Biochemist: This site on a rhodanese domain-containing protein from Rhodobacterales mixes acidic side chains with aromatic and aliphatic ones, along strands and loops. How does a nanobody cover the greasy parts while satisfying the charges and backbone groups beside them?

The target sequence is: MRSASSLAFRLLAGLGLAATLSMPVSAQEVFITQELPFFEFDNGVEFHVIERNQDTEATIPDAFAKTSRKCPPFCIQPLEVADGVSTLGELELLTFLEEKVQDGSGALIDARVETWYRGGTIPGSINIAFNLFENPDSNPFLVPVLQLFGAVQSSDGTWDFTNAKDLALFCNGPWCGQSPRAIRNLMSVGYPAEKLNYYRGGMQAWLSLGLSVHVPESS

The starting nanobody is: QVQLQESGGGLVAAGGSLRLSCAASGNTFNLLSMGWYRQAPGKERELVASILAFGKGKYADSVKGRFTISRDNAKNTVYLAMASLKPEDTAVYYCAARARPPGGGSTYSVADLAYWGQGTQVTVSS

Here is the predicted structure of the unmutated complex.
Amino acid sequence: MRSASSLAFRLLAGLGLAATLSMPVSAQEVFITQELPFFEFDNGVEFHVIERNQDTEATIPDAFAKTSRKCPPFCIQPLEVADGVSTLGELELLTFLEEKVQDGSGALIDARVETWYRGGTIPGSINIAFNLFENPDSNPFLVPVLQLFGAVQSSDGTWDFTNAKDLALFCNGPWCGQSPRAIRNLMSVGYPAEKLNYYRGGMQAWLSLGLSVHVPESS
Amino acid sequence: QVQLQESGGGLVAAGGSLRLSCAASGNTFNLLSMGWYRQAPGKERELVASILAFGKGKYADSVKGRFTISRDNAKNTVYLAMASLKPEDTAVYYCAARARPPGGGSTYSVADLAYWGQGTQVTVSS
């Protein structure tokens, strides 16, 4: 008796009392989660909509369909990049967009080279290719990148990250070492690990779930 | 194609409460975020509160802790519960909404608010 009542209440709660009573008038059949048909966020300059492809027969693009790649350089990456760095799934990435990107306290970084970015990216990301983080001791391009993130350089050359953004970094998939390398290079110059997040699934996982892609303007 | 109709404004004493409603009608399938703006005499229109279709509300600092935005998606209606009202809250309150464009794009300018209501007057007397 109690198990049947629990299942009935779970089903009603699973639809959500407001969602069950107040389902929107929508043709949408493929939700992100049971309670989240689509996701949106607004960073004060742009607003973004993320949803799943409603075509249940759609497949991922051929560029992401291969199951094997030479290792090196396309080696399966560890779940954790480093101590203190969080690893995000897709739902945790949506939370990062809402809580950090929306108010400007965080940034989502597409660490791929520009040609991948121009072919389609996660909505709300900015492109800073992984090679811009390399050789941090001798790389002059890293200075403006860190300043873009809100780091402040003292006259003695040391960095203050107190007001630096939280970052989430991704590349093409769990076989892509570009974003872990960028994260490790950021840590090597003192970027706090607790401000760094790794979206390990990358574009391949994003596409395999039919999530919205943004194609940046060519100009 | 979407019409927004505000209700619930009026005259209220300082310290009092009001609840604004905004019902959307017409082509509401593509509605996204909704919100409330206000314009006091001689001032620019300002954001009061906004709410995502399936997310949290956010508030202007001047109303945080006193106003609550909520939304009923089945009725396509957004509400603004206003408590501890002050004379400086006196303004015309406008409902606004974004809608996704035809074709399902993912990124748009925040300046492209698609729809506005006619406004409802809120007057707070001392």

Structural biologist: All the structures and binding effects here come from computation, not experiment. Numbering runs sequentially along each chain, not by an antibody scheme. At the start, the binder's CDR1 and CDR2 lie against target F38 and E40, while CDR3 pairs its backbone with target V45, F47 and V49.

Biochemist: What does L52->F do in the binder's CDR2, where leucine rests against target E40?

Structural biologist: It is predicted to improve binding, and this design becomes the reference, the best so far, on which further mutations are made. Phenylalanine keeps the E40 contact and reaches target F41 and Q102, while binder K58 gains a salt bridge to target D42. The broader ring probably covers this surface more fully.

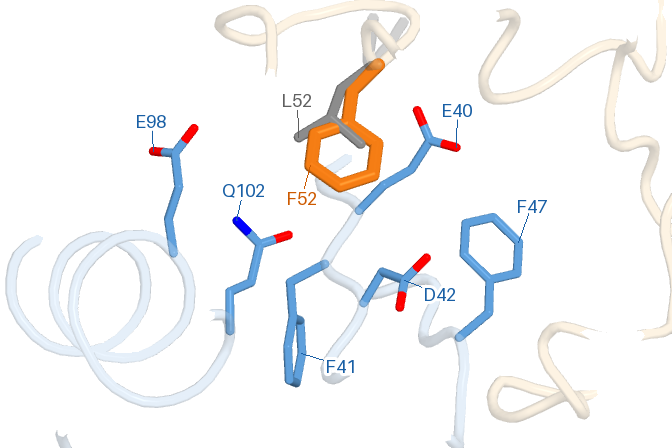
L52->F is shown with the old side chain in gray, the new one in orange, and target E40, F41, D42, F47, E98 and Q102 in blue. Throughout, dashed lines are the polar contacts of just the one model drawn; only those that persist from model to model count as bonds in the text.

Biochemist: In the same loop, G55 only grazes target E98. What about G55->P?

Structural biologist: Predicted binding is much weaker, so glycine stays. No reliable pose emerges, but proline may forbid a backbone conformation that the loop needs.

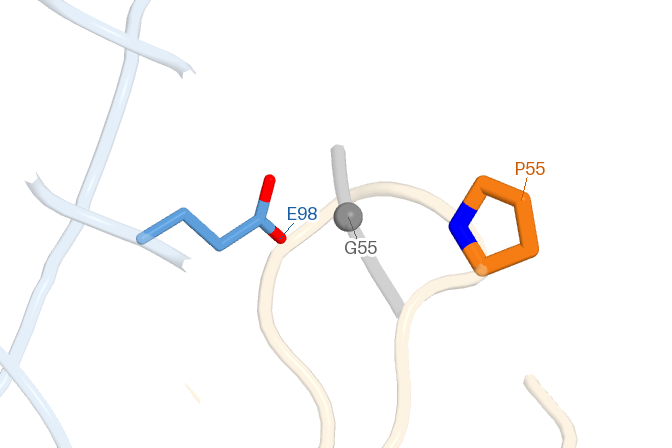
G55->P is overlaid on the reference pose, beside target E98.

Biochemist: Its neighbor F54 lies against target L36, P37 and F38 in the starting model. How does F54->L fare?

Structural biologist: It is computed to be highly unfavorable and is dropped. The binder cannot be placed with confidence, so I can only suggest that branched leucine replaces a flat ring poorly here.

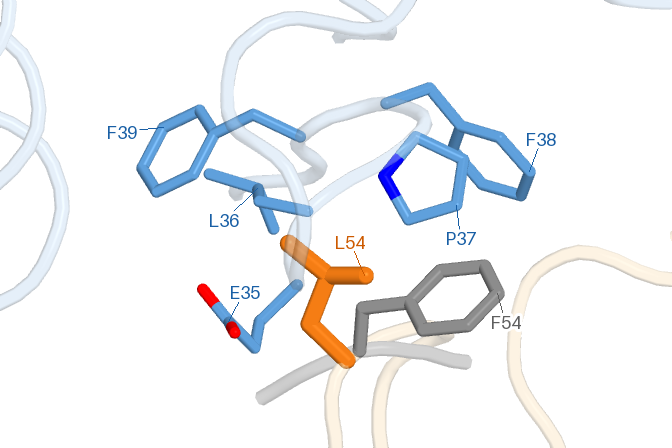
F54->L is overlaid on the reference pose, with target E35, L36, P37, F38 and F39.

Biochemist: And L31->N in CDR1, where leucine just brushes target F38?

Structural biologist: Predicted affinity is far lower, and leucine is retained. The new pose is uncertain, and so faint a contact does not explain the loss. Perhaps leucine supports the shape of CDR1.

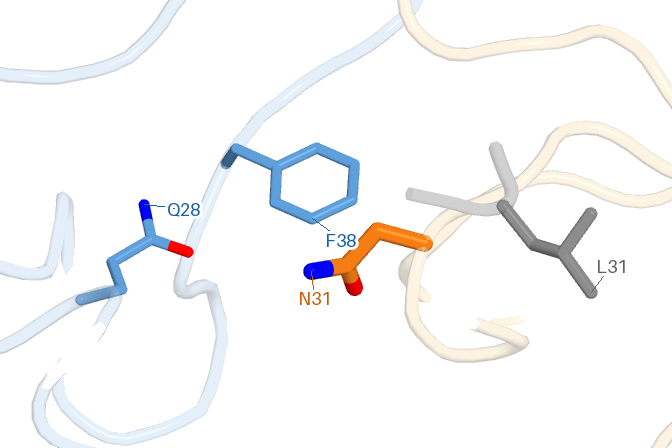
L31->N is overlaid on the reference pose, near target Q28 and F38.

Biochemist: In CDR3, S109 makes glancing contact with target V45. What happens with S109->M?

Structural biologist: The mutation is predicted to be beneficial and joins F52 in the reference. Methionine only skims target V45, E46 and F47, and the salt bridge from binder K58 to target D42 disappears. A little extra nonpolar coverage may help, but the contacts offer no clear explanation.

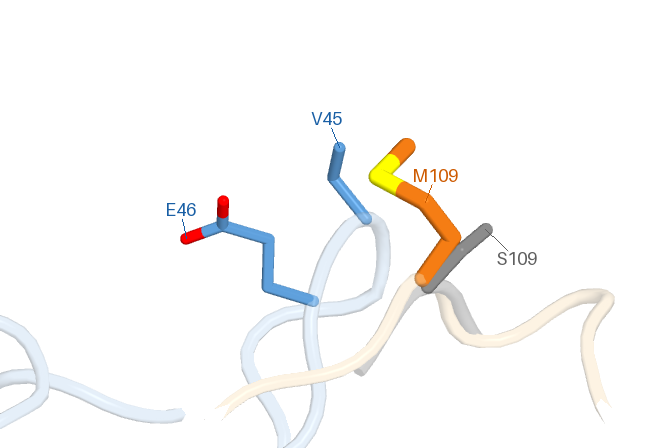
S109->M is shown beside target V45 and E46.

Biochemist: Binder S33, in CDR1, has a backbone hydrogen bond with target E40. What does S33->T give?

Structural biologist: It is predicted to be about neutral, so the reference keeps serine. Threonine preserves that bond and adds another to E40. The addition may merely repay the cost of taking those groups out of water.

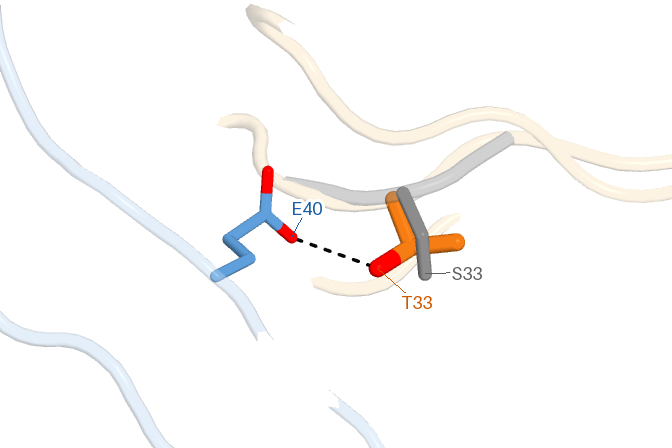
S33->T is shown with target E40.

Biochemist: Binder F52 now sits against target E40, F41, D42 and Q102. What about F52->E?

Structural biologist: That is predicted to impair binding severely, and F52 remains. There is no trustworthy pose, but a carboxylate would probably be repelled by E40 and D42, besides giving up the ring's packing.

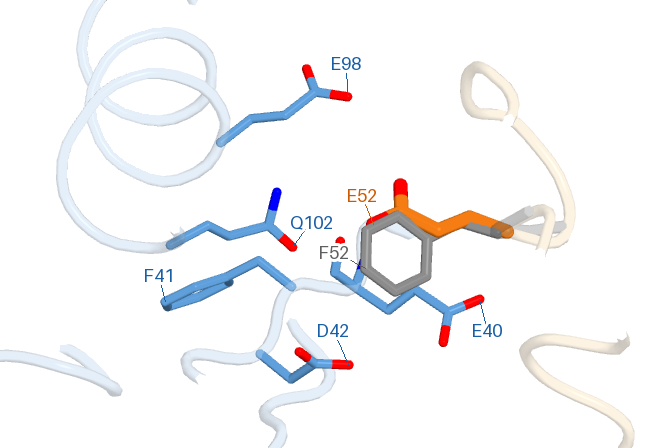
F52->E is shown among target E40, F41, D42, E98 and Q102.

Biochemist: In the reference, K56 of CDR2 scarcely reaches target E98. How does K56->N compare?

Structural biologist: Predicted affinity is essentially unchanged, and lysine stays. Asparagine makes a hydrogen bond to E98, which may roughly offset the loss of lysine's looser electrostatic attraction.

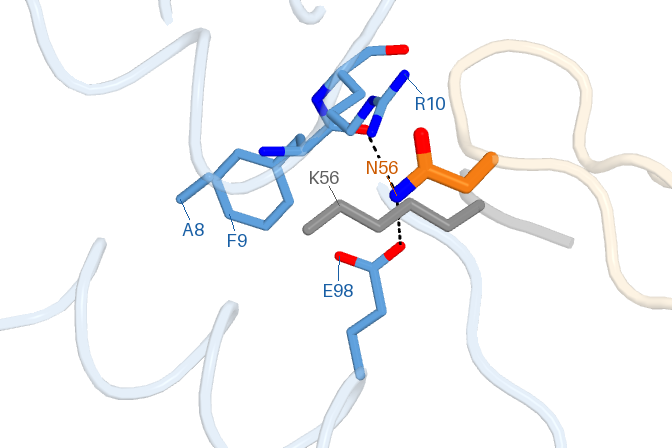
K56->N is shown with target A8, F9, R10 and E98.

Biochemist: A111 in CDR3 has no persistent contact with the target. What comes of A111->G?

Structural biologist: Predicted binding is stronger, so the reference now carries F52, M109 and G111. Glycine makes no lasting contact either, but binder R100 now settles against target V49. The effect is presumably indirect, with a freer backbone letting CDR3 adjust.

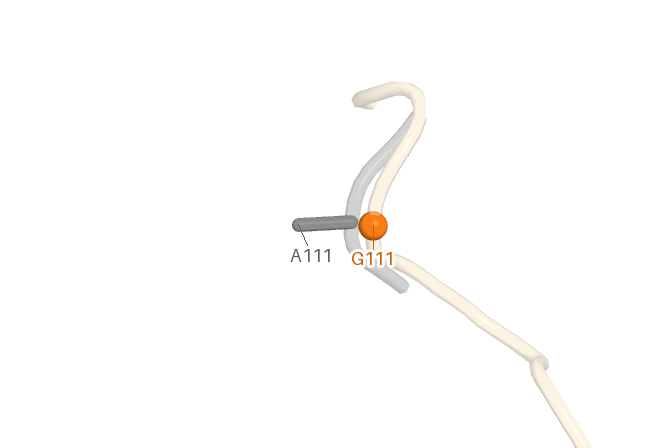
A111->G is shown with no target residue close enough to be drawn.

Biochemist: What about F52->I, replacing the binder's ring against target E40, F41, D42 and Q102?

Structural biologist: It is predicted to be strongly deleterious and is not kept. Of those partners, isoleucine holds only E40, and the pose shifts. Binder S33 gains a hydrogen bond to target E40, but binder L32 loses its packing there, and binder A53 loses both its backbone bond to E40 and its contact with target F38. Since leucine also trails phenylalanine, the ring's reach and shape seem to matter beyond hydrophobicity.

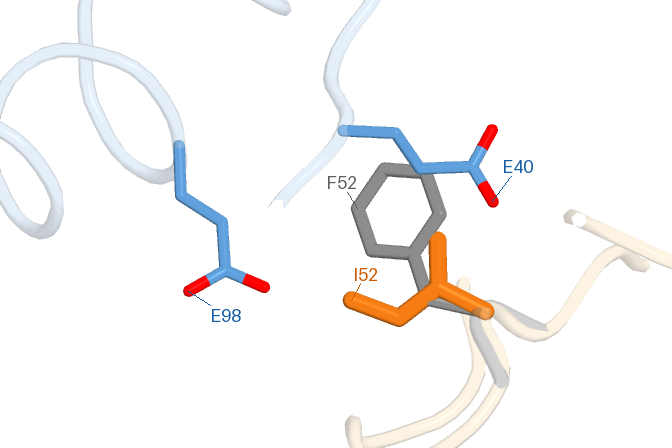
F52->I is shown near target E40 and E98, with the reference binder overlaid on the new pose.

Biochemist: Binder M109 lightly touches target V45, E46 and F47. How does the design with M109->W do?

Structural biologist: Its predicted affinity is lower, so methionine stays. Tryptophan does press against V45, so lost packing is not an obvious cause. Its rigid bulk may be harder to accommodate than a flexible chain.

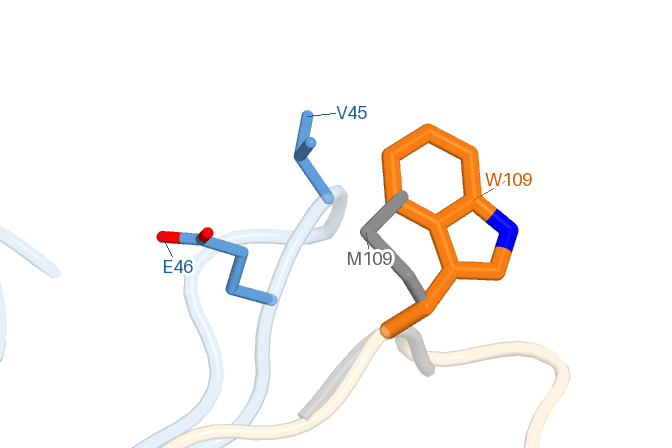
M109->W is shown beside target V45 and E46.

Biochemist: Binder F54 currently rests on target P37 and F38. What is the effect of F54->M?

Structural biologist: Predicted binding is far weaker, and the reference stands. Methionine meets the same residues, so the contacts alone do not account for this. A flat aromatic face may fit proline and phenylalanine better than a flexible thioether does.

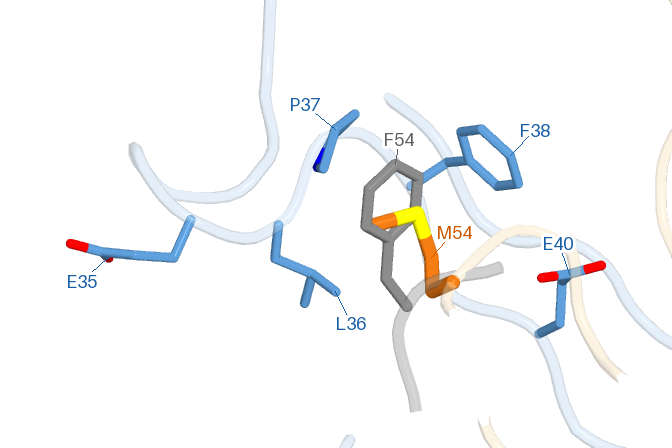
F54->M is shown with target E35, L36, P37, F38 and E40.

Biochemist: Y108 in CDR3 leans on target F47, and their backbones share a hydrogen bond. What does Y108->R do?

Structural biologist: It is computed to be very unfavorable, and tyrosine is kept. Arginine forms a salt bridge with target E217 instead, and the binder shifts. Binder F52 picks up target F47 and binder S106 engages target H48, but S106 loses its bonds to the backbones of target V49 and V213. The salt bridge from binder R98 to target D42 also breaks. The new charge pair apparently cannot make up for the disturbed CDR3 pairing.

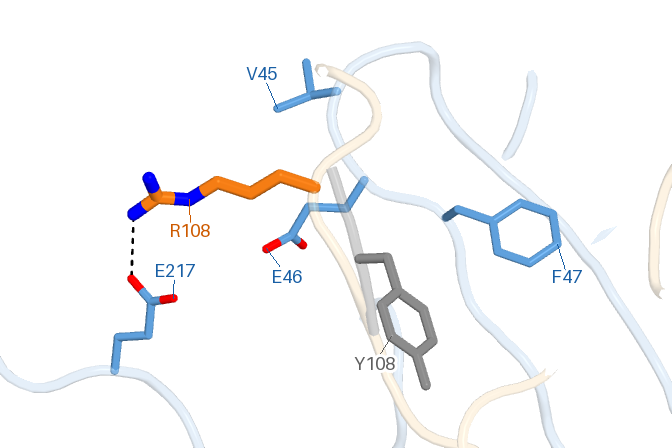
Y108->R is shown with target V45, E46, F47 and E217.

Biochemist: And F54->N, which puts an amide where the binder's ring meets target P37 and F38?

Structural biologist: It is predicted to impair binding greatly, so F54 stays. Asparagine makes only marginal contact with target E40 and E98, although binder K56 gains packing and a salt bridge with E98. Taken with leucine and methionine, this suggests that the position needs an aromatic ring.

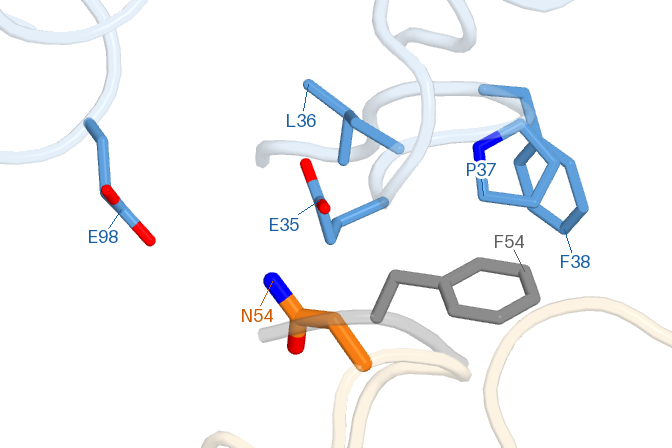
F54->N is shown with target E35, L36, P37, F38 and E98.

Biochemist: Which design is best overall?

Structural biologist: The one combining L52->F, S109->M and A111->G. Its predicted binding is much stronger than the starting nanobody's, and its interface is modelled with confidence.

Its sequence is: QVQLQESGGGLVAAGGSLRLSCAASGNTFNLLSMGWYRQAPGKERELVASIFAFGKGKYADSVKGRFTISRDNAKNTVYLAMASLKPEDTAVYYCAARARPPGGGSTYMVGDLAYWGQGTQVTVSS

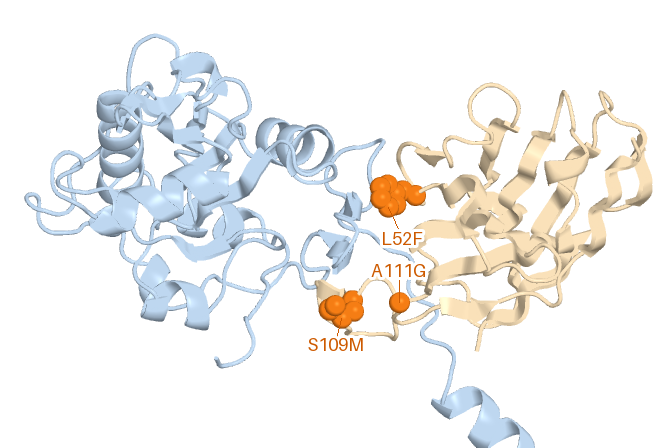
The whole final complex is shown with the target in pale blue, the binder in pale orange, and the side chains that differ from the start as orange spheres.

Biochemist: So what does this target want from a binder?

Structural biologist: The predictions favor phenylalanine at binder position 52, over target E40, F41, D42 and Q102, and at position 54, against target P37 and F38. They also favor binder Y108 on target F47, within a stretch where binder S106, Y108 and V110 pair with the target's backbone. Nearby, flexible methionine at 109 and glycine at 111 are preferred, though they make little or no direct contact.

The modelled interface also uses binder L32 against target F38, E40, F47 and V49, binder T107 hydrogen-bonded to target H48 and H214, and binder R98 and R100 paired with target D42 and E51, though no mutation tests these positions.

The predictions argue against nonaromatic replacements at binder positions 52 and 54, proline at 55, asparagine at 31, arginine at 108 and tryptophan at 109. Added hydrogen bonds at 33 and 56 bring no clear computed gain. Despite the site's many acids, the predictions favor keeping aromatic packing and backbone pairing over trading them for new polar contacts.